The target is a RimJ/RimL family protein N-acetyltransferase from Kordiimonadaceae.

Target sequence: MLTTDRLILRPWVDADREPFAAINACADVMRYFPSVQTRAQSDATVDRQMKAQADRGYCFWAAEKREDGQFIGFIGIQDAPDYYSMKGGIEIGWRLAASTWGQGLAPEGARACLAYAFSKLGAPEVVAFTAKVNKPSMRVMEKIGMTRDLAGDFDHPMIDEGHPIRPHVLYRIKADAVLSC

Starting minibinder: DDDDDDGGPLTEAQFQKARRTAYAALHMYEQGEFESLEQAKRILRKLYRRIRRYPGDSEAYKEIVAAQEAFLAQ

All structures and outcomes here are computational predictions, and none has been tested in the laboratory.

The first mutant carries isoleucine in place of Phe34 and phenylalanine in place of Leu47. In the starting binder, the initial reference, loop residue Phe34 rests on target Met158, and Leu47 of helix 2 grazes target Pro157. The mutant underperforms in silico and is set aside. Ile34 keeps the methionine contact and Phe47 lies against the proline, so the contacts do not explain the loss.

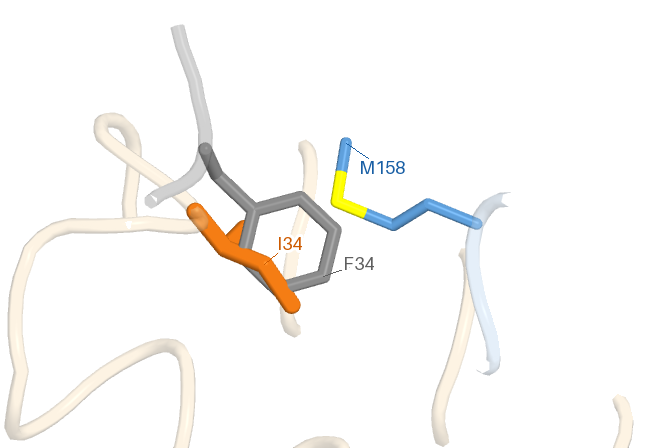
Isoleucine (orange) in place of Phe34 (gray), with target Met158 in blue. These views use one predicted model apiece and draw its polar contacts as dashes; the description keeps to bonds found in a majority of the models.

Tryptophan in place of Ile43 changes a helix 2 residue that sits against target Pro157 and Met158. The modelled interface deteriorates, and isoleucine stays. Tryptophan reaches the same partners, so its extra bulk may be hard to accommodate.

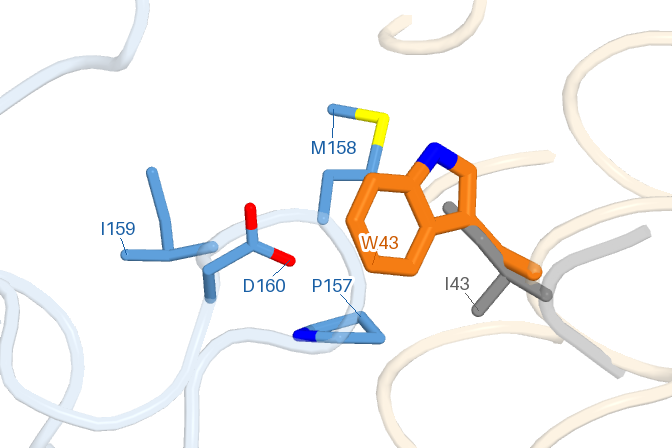
Tryptophan in place of Ile43, near target Pro157 and Met158.

On helix 1, histidine goes in place of Met28, which touches target His156 and Pro157. This mutant underperforms the reference by a wide margin in silico. Both contacts persist, but a rigid, polar ring probably fits this surface less well than flexible, nonpolar methionine.

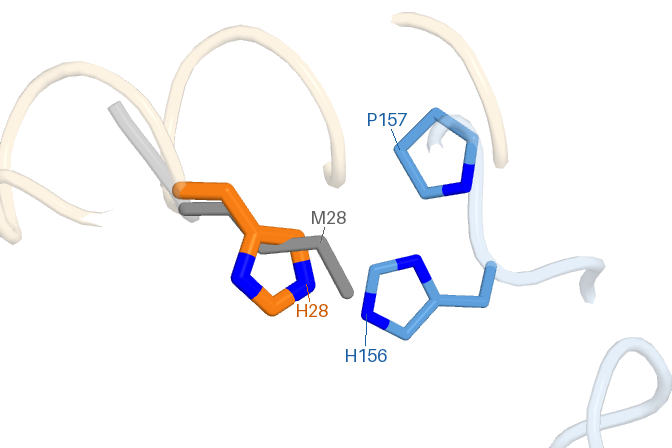
Histidine in place of Met28, beside target His156 and Pro157.

Arginine in place of Lys17 alters a helix 1 residue that forms a salt bridge with target Asp155. The modelled interface improves, and the mutant becomes the reference. Arg17 keeps the bridge, lies along target Phe154 and Asp155, and hydrogen-bonds to the Phe154 backbone. Its broad guanidinium group likely engages more of this acidic loop than lysine can.

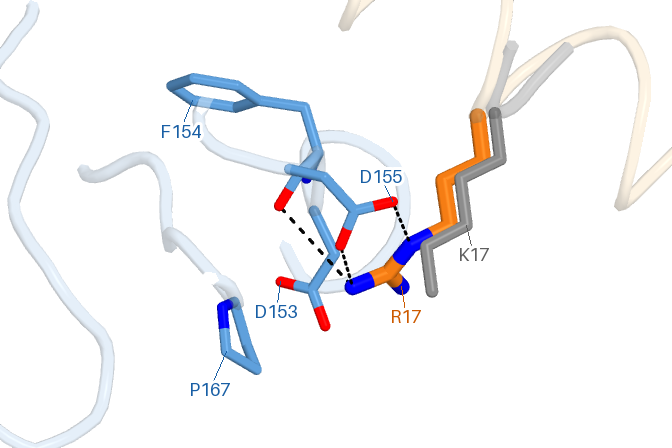
Arginine in place of Lys17, with target Asp153, Phe154 and Asp155.

Next comes glutamine in place of Gly32, a loop residue that only brushes target Arg48. Performance in silico is about the same, so glycine is kept. The new side chain leans on that arginine and hydrogen-bonds to it, perhaps gaining too little to offset its lost mobility.

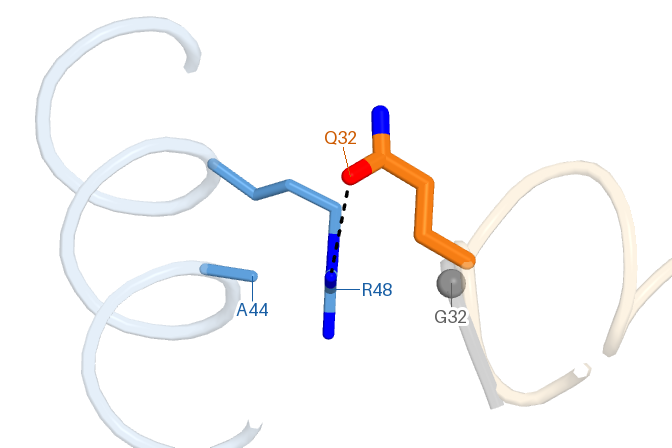
Glutamine in place of Gly32, near target Ala44 and Arg48.

Histidine in place of Arg17 is paired with tryptophan in place of Gln31. Arg17 holds target Phe154 and Asp155, while Gln31 makes a backbone hydrogen bond with target Arg48. The pair underperforms in silico. Trp31 keeps that bond and touches target Arg48 and Gln78, and His17 contacts target Asp153 through Asp155 without a salt bridge. The lost charge pairing may be responsible, though neither mutation is tested alone.

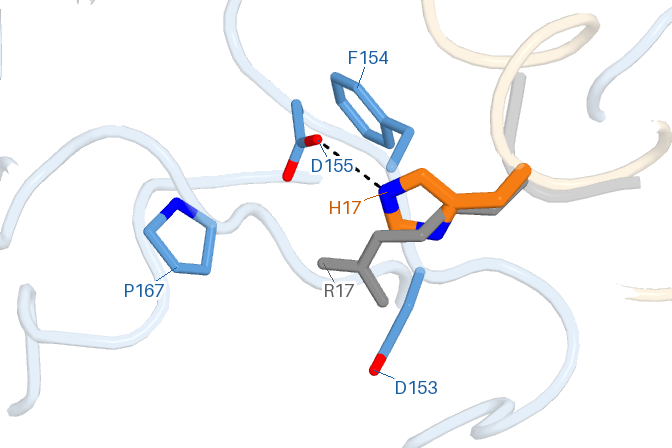
Histidine in place of Arg17, with target Asp153, Phe154 and Asp155.

Another helix 1 mutant has phenylalanine in place of Tyr23 and valine in place of Ala25, residues that meet target Tyr83 and Pro157 respectively. The modelled interface deteriorates sharply. Both positions keep their contacts, but binder Arg17 loses its bond to the target backbone. Branched valine may crowd the proline, or the tyrosine hydroxyl may matter in a way the contacts do not show.

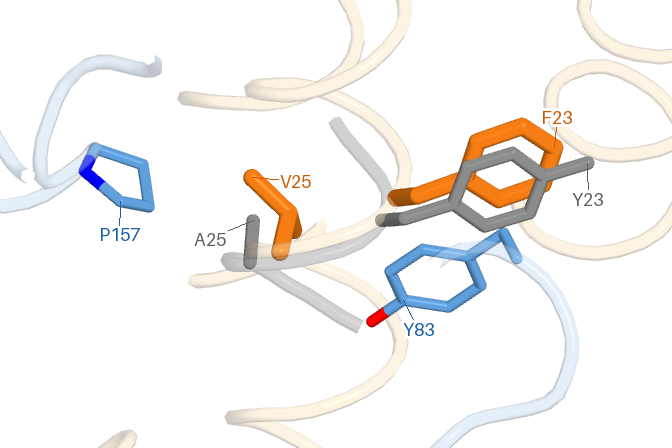
Phenylalanine in place of Tyr23 and valine in place of Ala25, with target Tyr83 and Pro157.

Phenylalanine in place of His27 comes with tyrosine in place of Phe34. His27, on helix 1, touches target Pro81 and hydrogen-bonds to target Glu91, while Phe34 meets target Met158. The modelled interface is about as good as before, and the reference stands. The new rings keep the nonpolar contacts, but the glutamate bond disappears, suggesting that it is either dispensable or compensated.

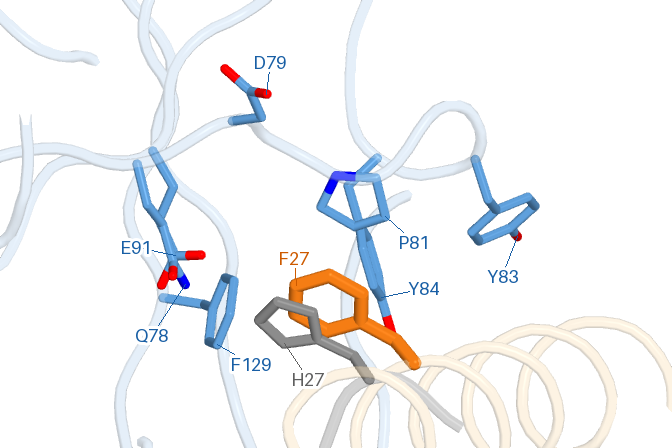
Phenylalanine in place of His27, with target residues including Pro81 and Glu91.

Asparagine in place of Arg20 is combined with tyrosine in place of His27. Arg20, on helix 1, touches target Gly152 and bonds to the backbone of target Ala151 and Asp153; His27 again faces target Pro81 and Glu91. The mutant outperforms the reference in silico, and both mutations carry forward. Asn20 preserves arginine's contacts and adds target Phe154. Tyr27 preserves histidine's and adds hydrogen bonds to target Gln78 and the Asp79 backbone, plausibly because its hydroxyl reaches farther. Either mutation could account for the gain, which comes even though binder Arg17 loses its bond to the target backbone.

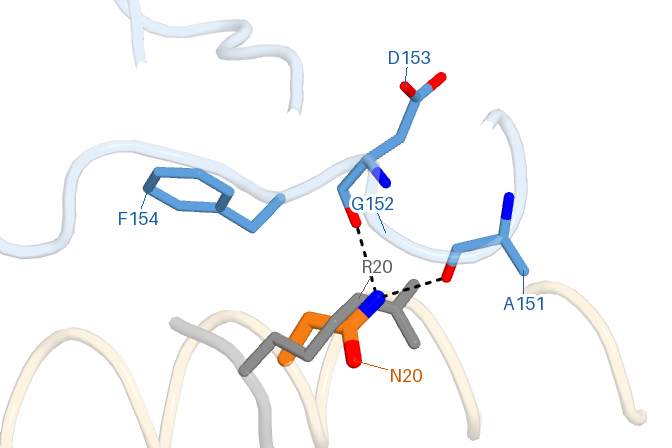
Asparagine in place of Arg20, beside target Ala151 through Phe154.

Lysine in place of Met28 and arginine in place of Phe34 change residues that together cover target His156, Pro157 and Met158. In silico, this mutant underperforms badly. Neither new side chain can be placed reliably, so there are no contacts to interpret. Putting charges against a largely nonpolar patch is a likely cause.

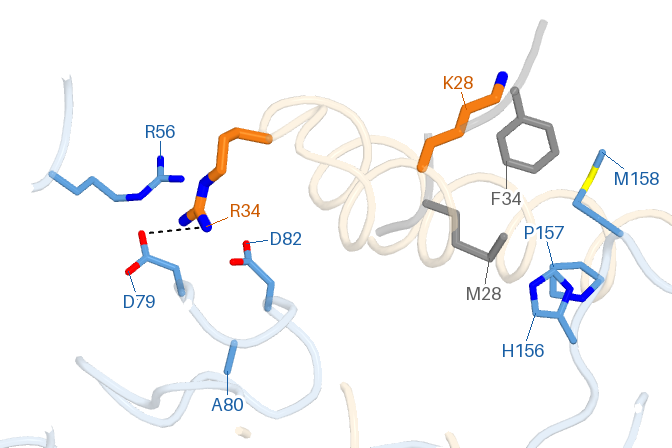
Lysine in place of Met28 and arginine in place of Phe34, with target residues including His156, Pro157 and Met158.

Tyrosine in place of Ala24 enlarges a helix 1 residue that touches target Phe154. The modelled interface improves, making this the reference. Tyr24 spans target Phe129, Phe154 and Pro157, probably filling hydrophobic space that alanine leaves open. Elsewhere, binder Arg17 regains its bond to the target backbone and touches target Asp153, and binder Gly32 gains a backbone hydrogen bond with target Arg48.

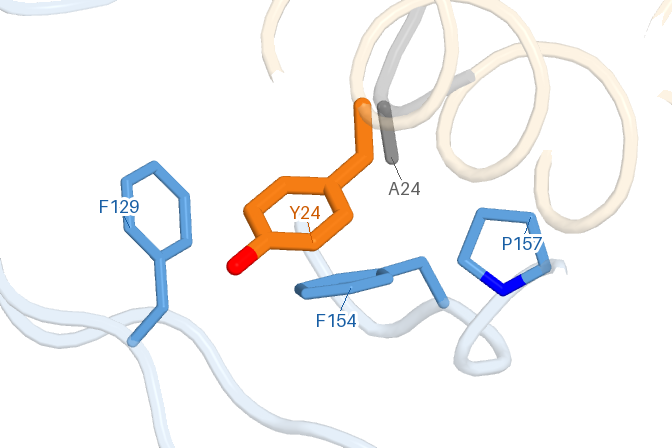
Tyrosine in place of Ala24, with target Phe129, Phe154 and Pro157.

In the binder's N-terminal loop, phenylalanine goes in place of Asp4, which lies near the similarly charged target Glu161. The mutant performs on a par with the reference in silico and is not adopted. Phe4 removes the like-charge pairing but finds no stable partner, perhaps because this loop is mobile.

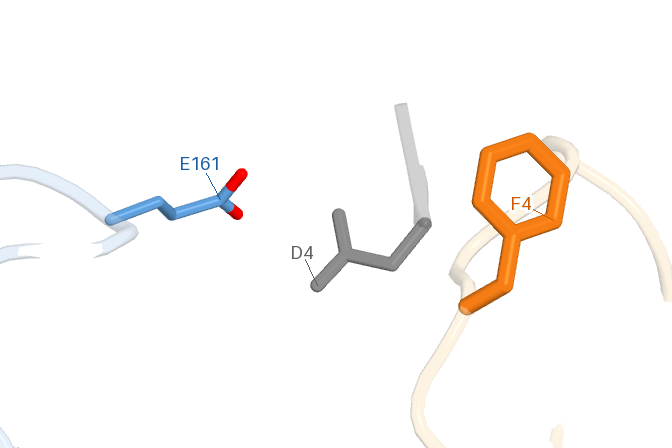
Phenylalanine in place of Asp4, with target Glu161.

Leucine in place of Tyr24 accompanies glutamine in place of Met28. Tyr24 contacts target Phe129, Phe154 and Pro157, and Met28 now reaches target His156 through Met158. A large deterioration of the modelled interface follows. Leu24 loses the proline, Gln28 retains only the proline, and the backbone hydrogen bonds involving binder Arg17 and Gly32 vanish. Thinner hydrophobic coverage probably explains this, though the share of each mutation is unknown.

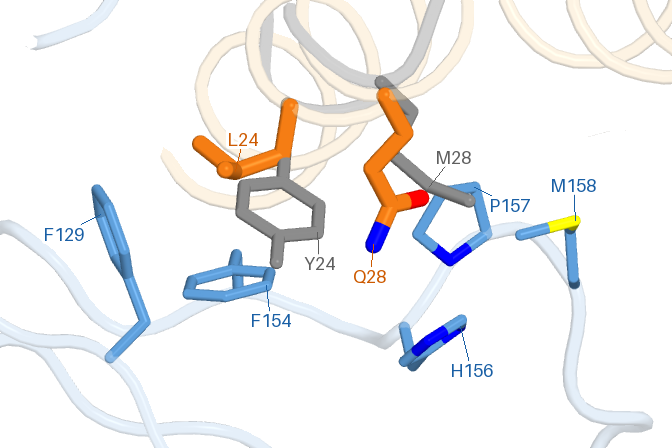
Leucine in place of Tyr24 and glutamine in place of Met28, with target Phe129, Phe154 and His156 through Met158.

Tyrosine in place of Arg19 changes a helix 1 residue lying against target Tyr84. Little changes in silico, and arginine stays. Tyr19 meets target Tyr83 instead, while binder Thr21 loses touch with target Pro157, apparently an even trade overall.

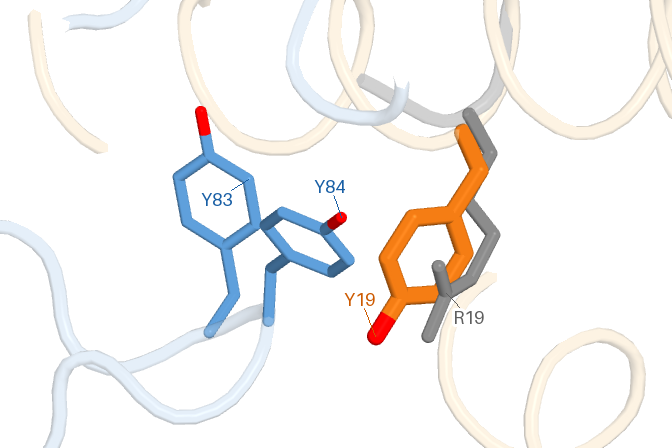
Tyrosine in place of Arg19, near target Tyr83 and Tyr84.

Asparagine in place of Asp4 neutralizes the charge near target Glu161. The modelled interface holds roughly level, leaving the reference unchanged. Asn4 makes only glancing contact with the glutamate, and the original repulsion seems to cost little.

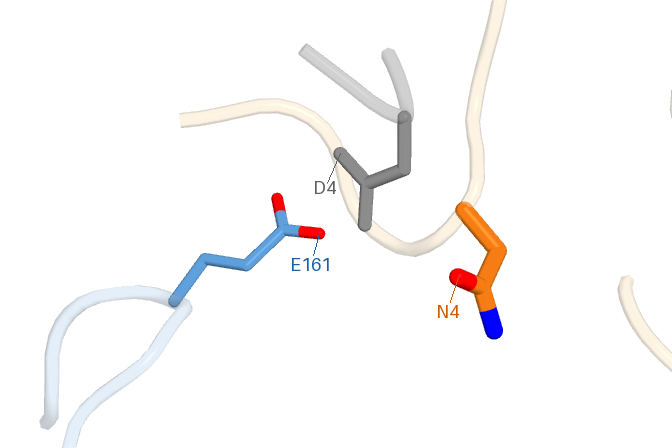
Asparagine in place of Asp4, with target Glu161.

Glycine in place of Asp4 removes the side chain near target Glu161 altogether. This mutant roughly matches the reference in silico, so aspartate remains. Gly4 scarcely reaches the glutamate, consistent with a peripheral position.

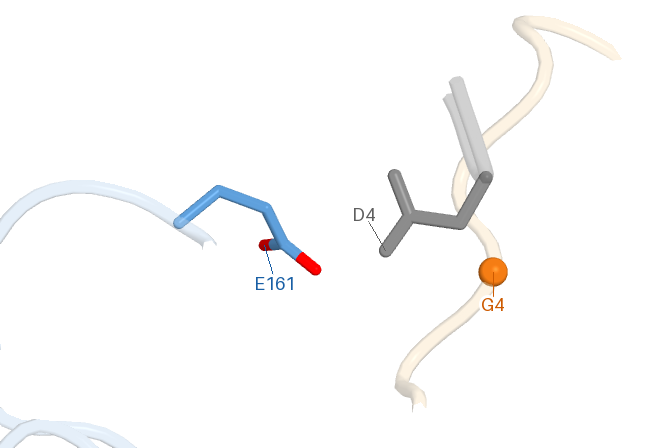
Glycine in place of Asp4, with target Glu161.

The best design has arginine in place of Lys17, asparagine in place of Arg20, and tyrosine in place of both Ala24 and His27. It far outperforms the starting binder in silico, and its interface is predicted with confidence.

Final sequence: DDDDDDGGPLTEAQFQRARNTAYYALYMYEQGEFESLEQAKRILRKLYRRIRRYPGDSEAYKEIVAAQEAFLAQ

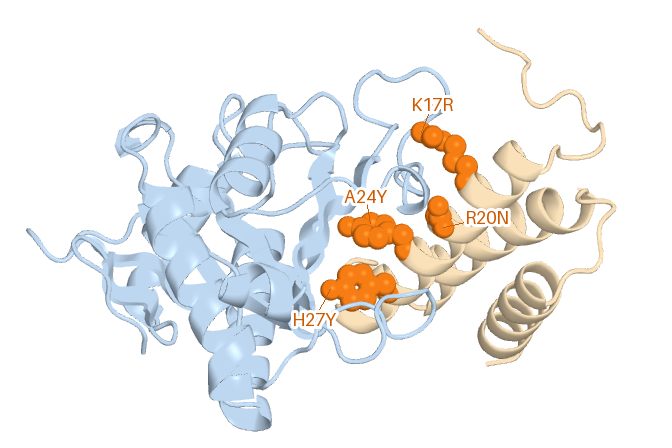
The final complex, with the target pale blue, the binder pale orange and side chains that differ from the start as orange spheres.

The predictions favor a binder whose first helix lays a hydrophobic face against target Phe129, Phe154, Pro157 and Met158. Binder position 24 suits a large aromatic such as tyrosine, and position 28 flexible, nonpolar methionine, supported by Ala25, Phe34 and Ile43. Around this core they favor polar groups: Arg17 for target Asp155 and, tested as a pair, Asn20 for the backbone of target Ala151 and Asp153 and Tyr27 for target Gln78, Asp79 and Glu91. The mutations tried at binder positions 4, 19 and 32 make little difference. The predictions disfavor polar or charged residues at 28 and tryptophan at 43. Less certainly, since the evidence comes from double mutants, they also disfavor extra bulk at 25 or 47, a charge at 34 and loss of the salt bridge at 17.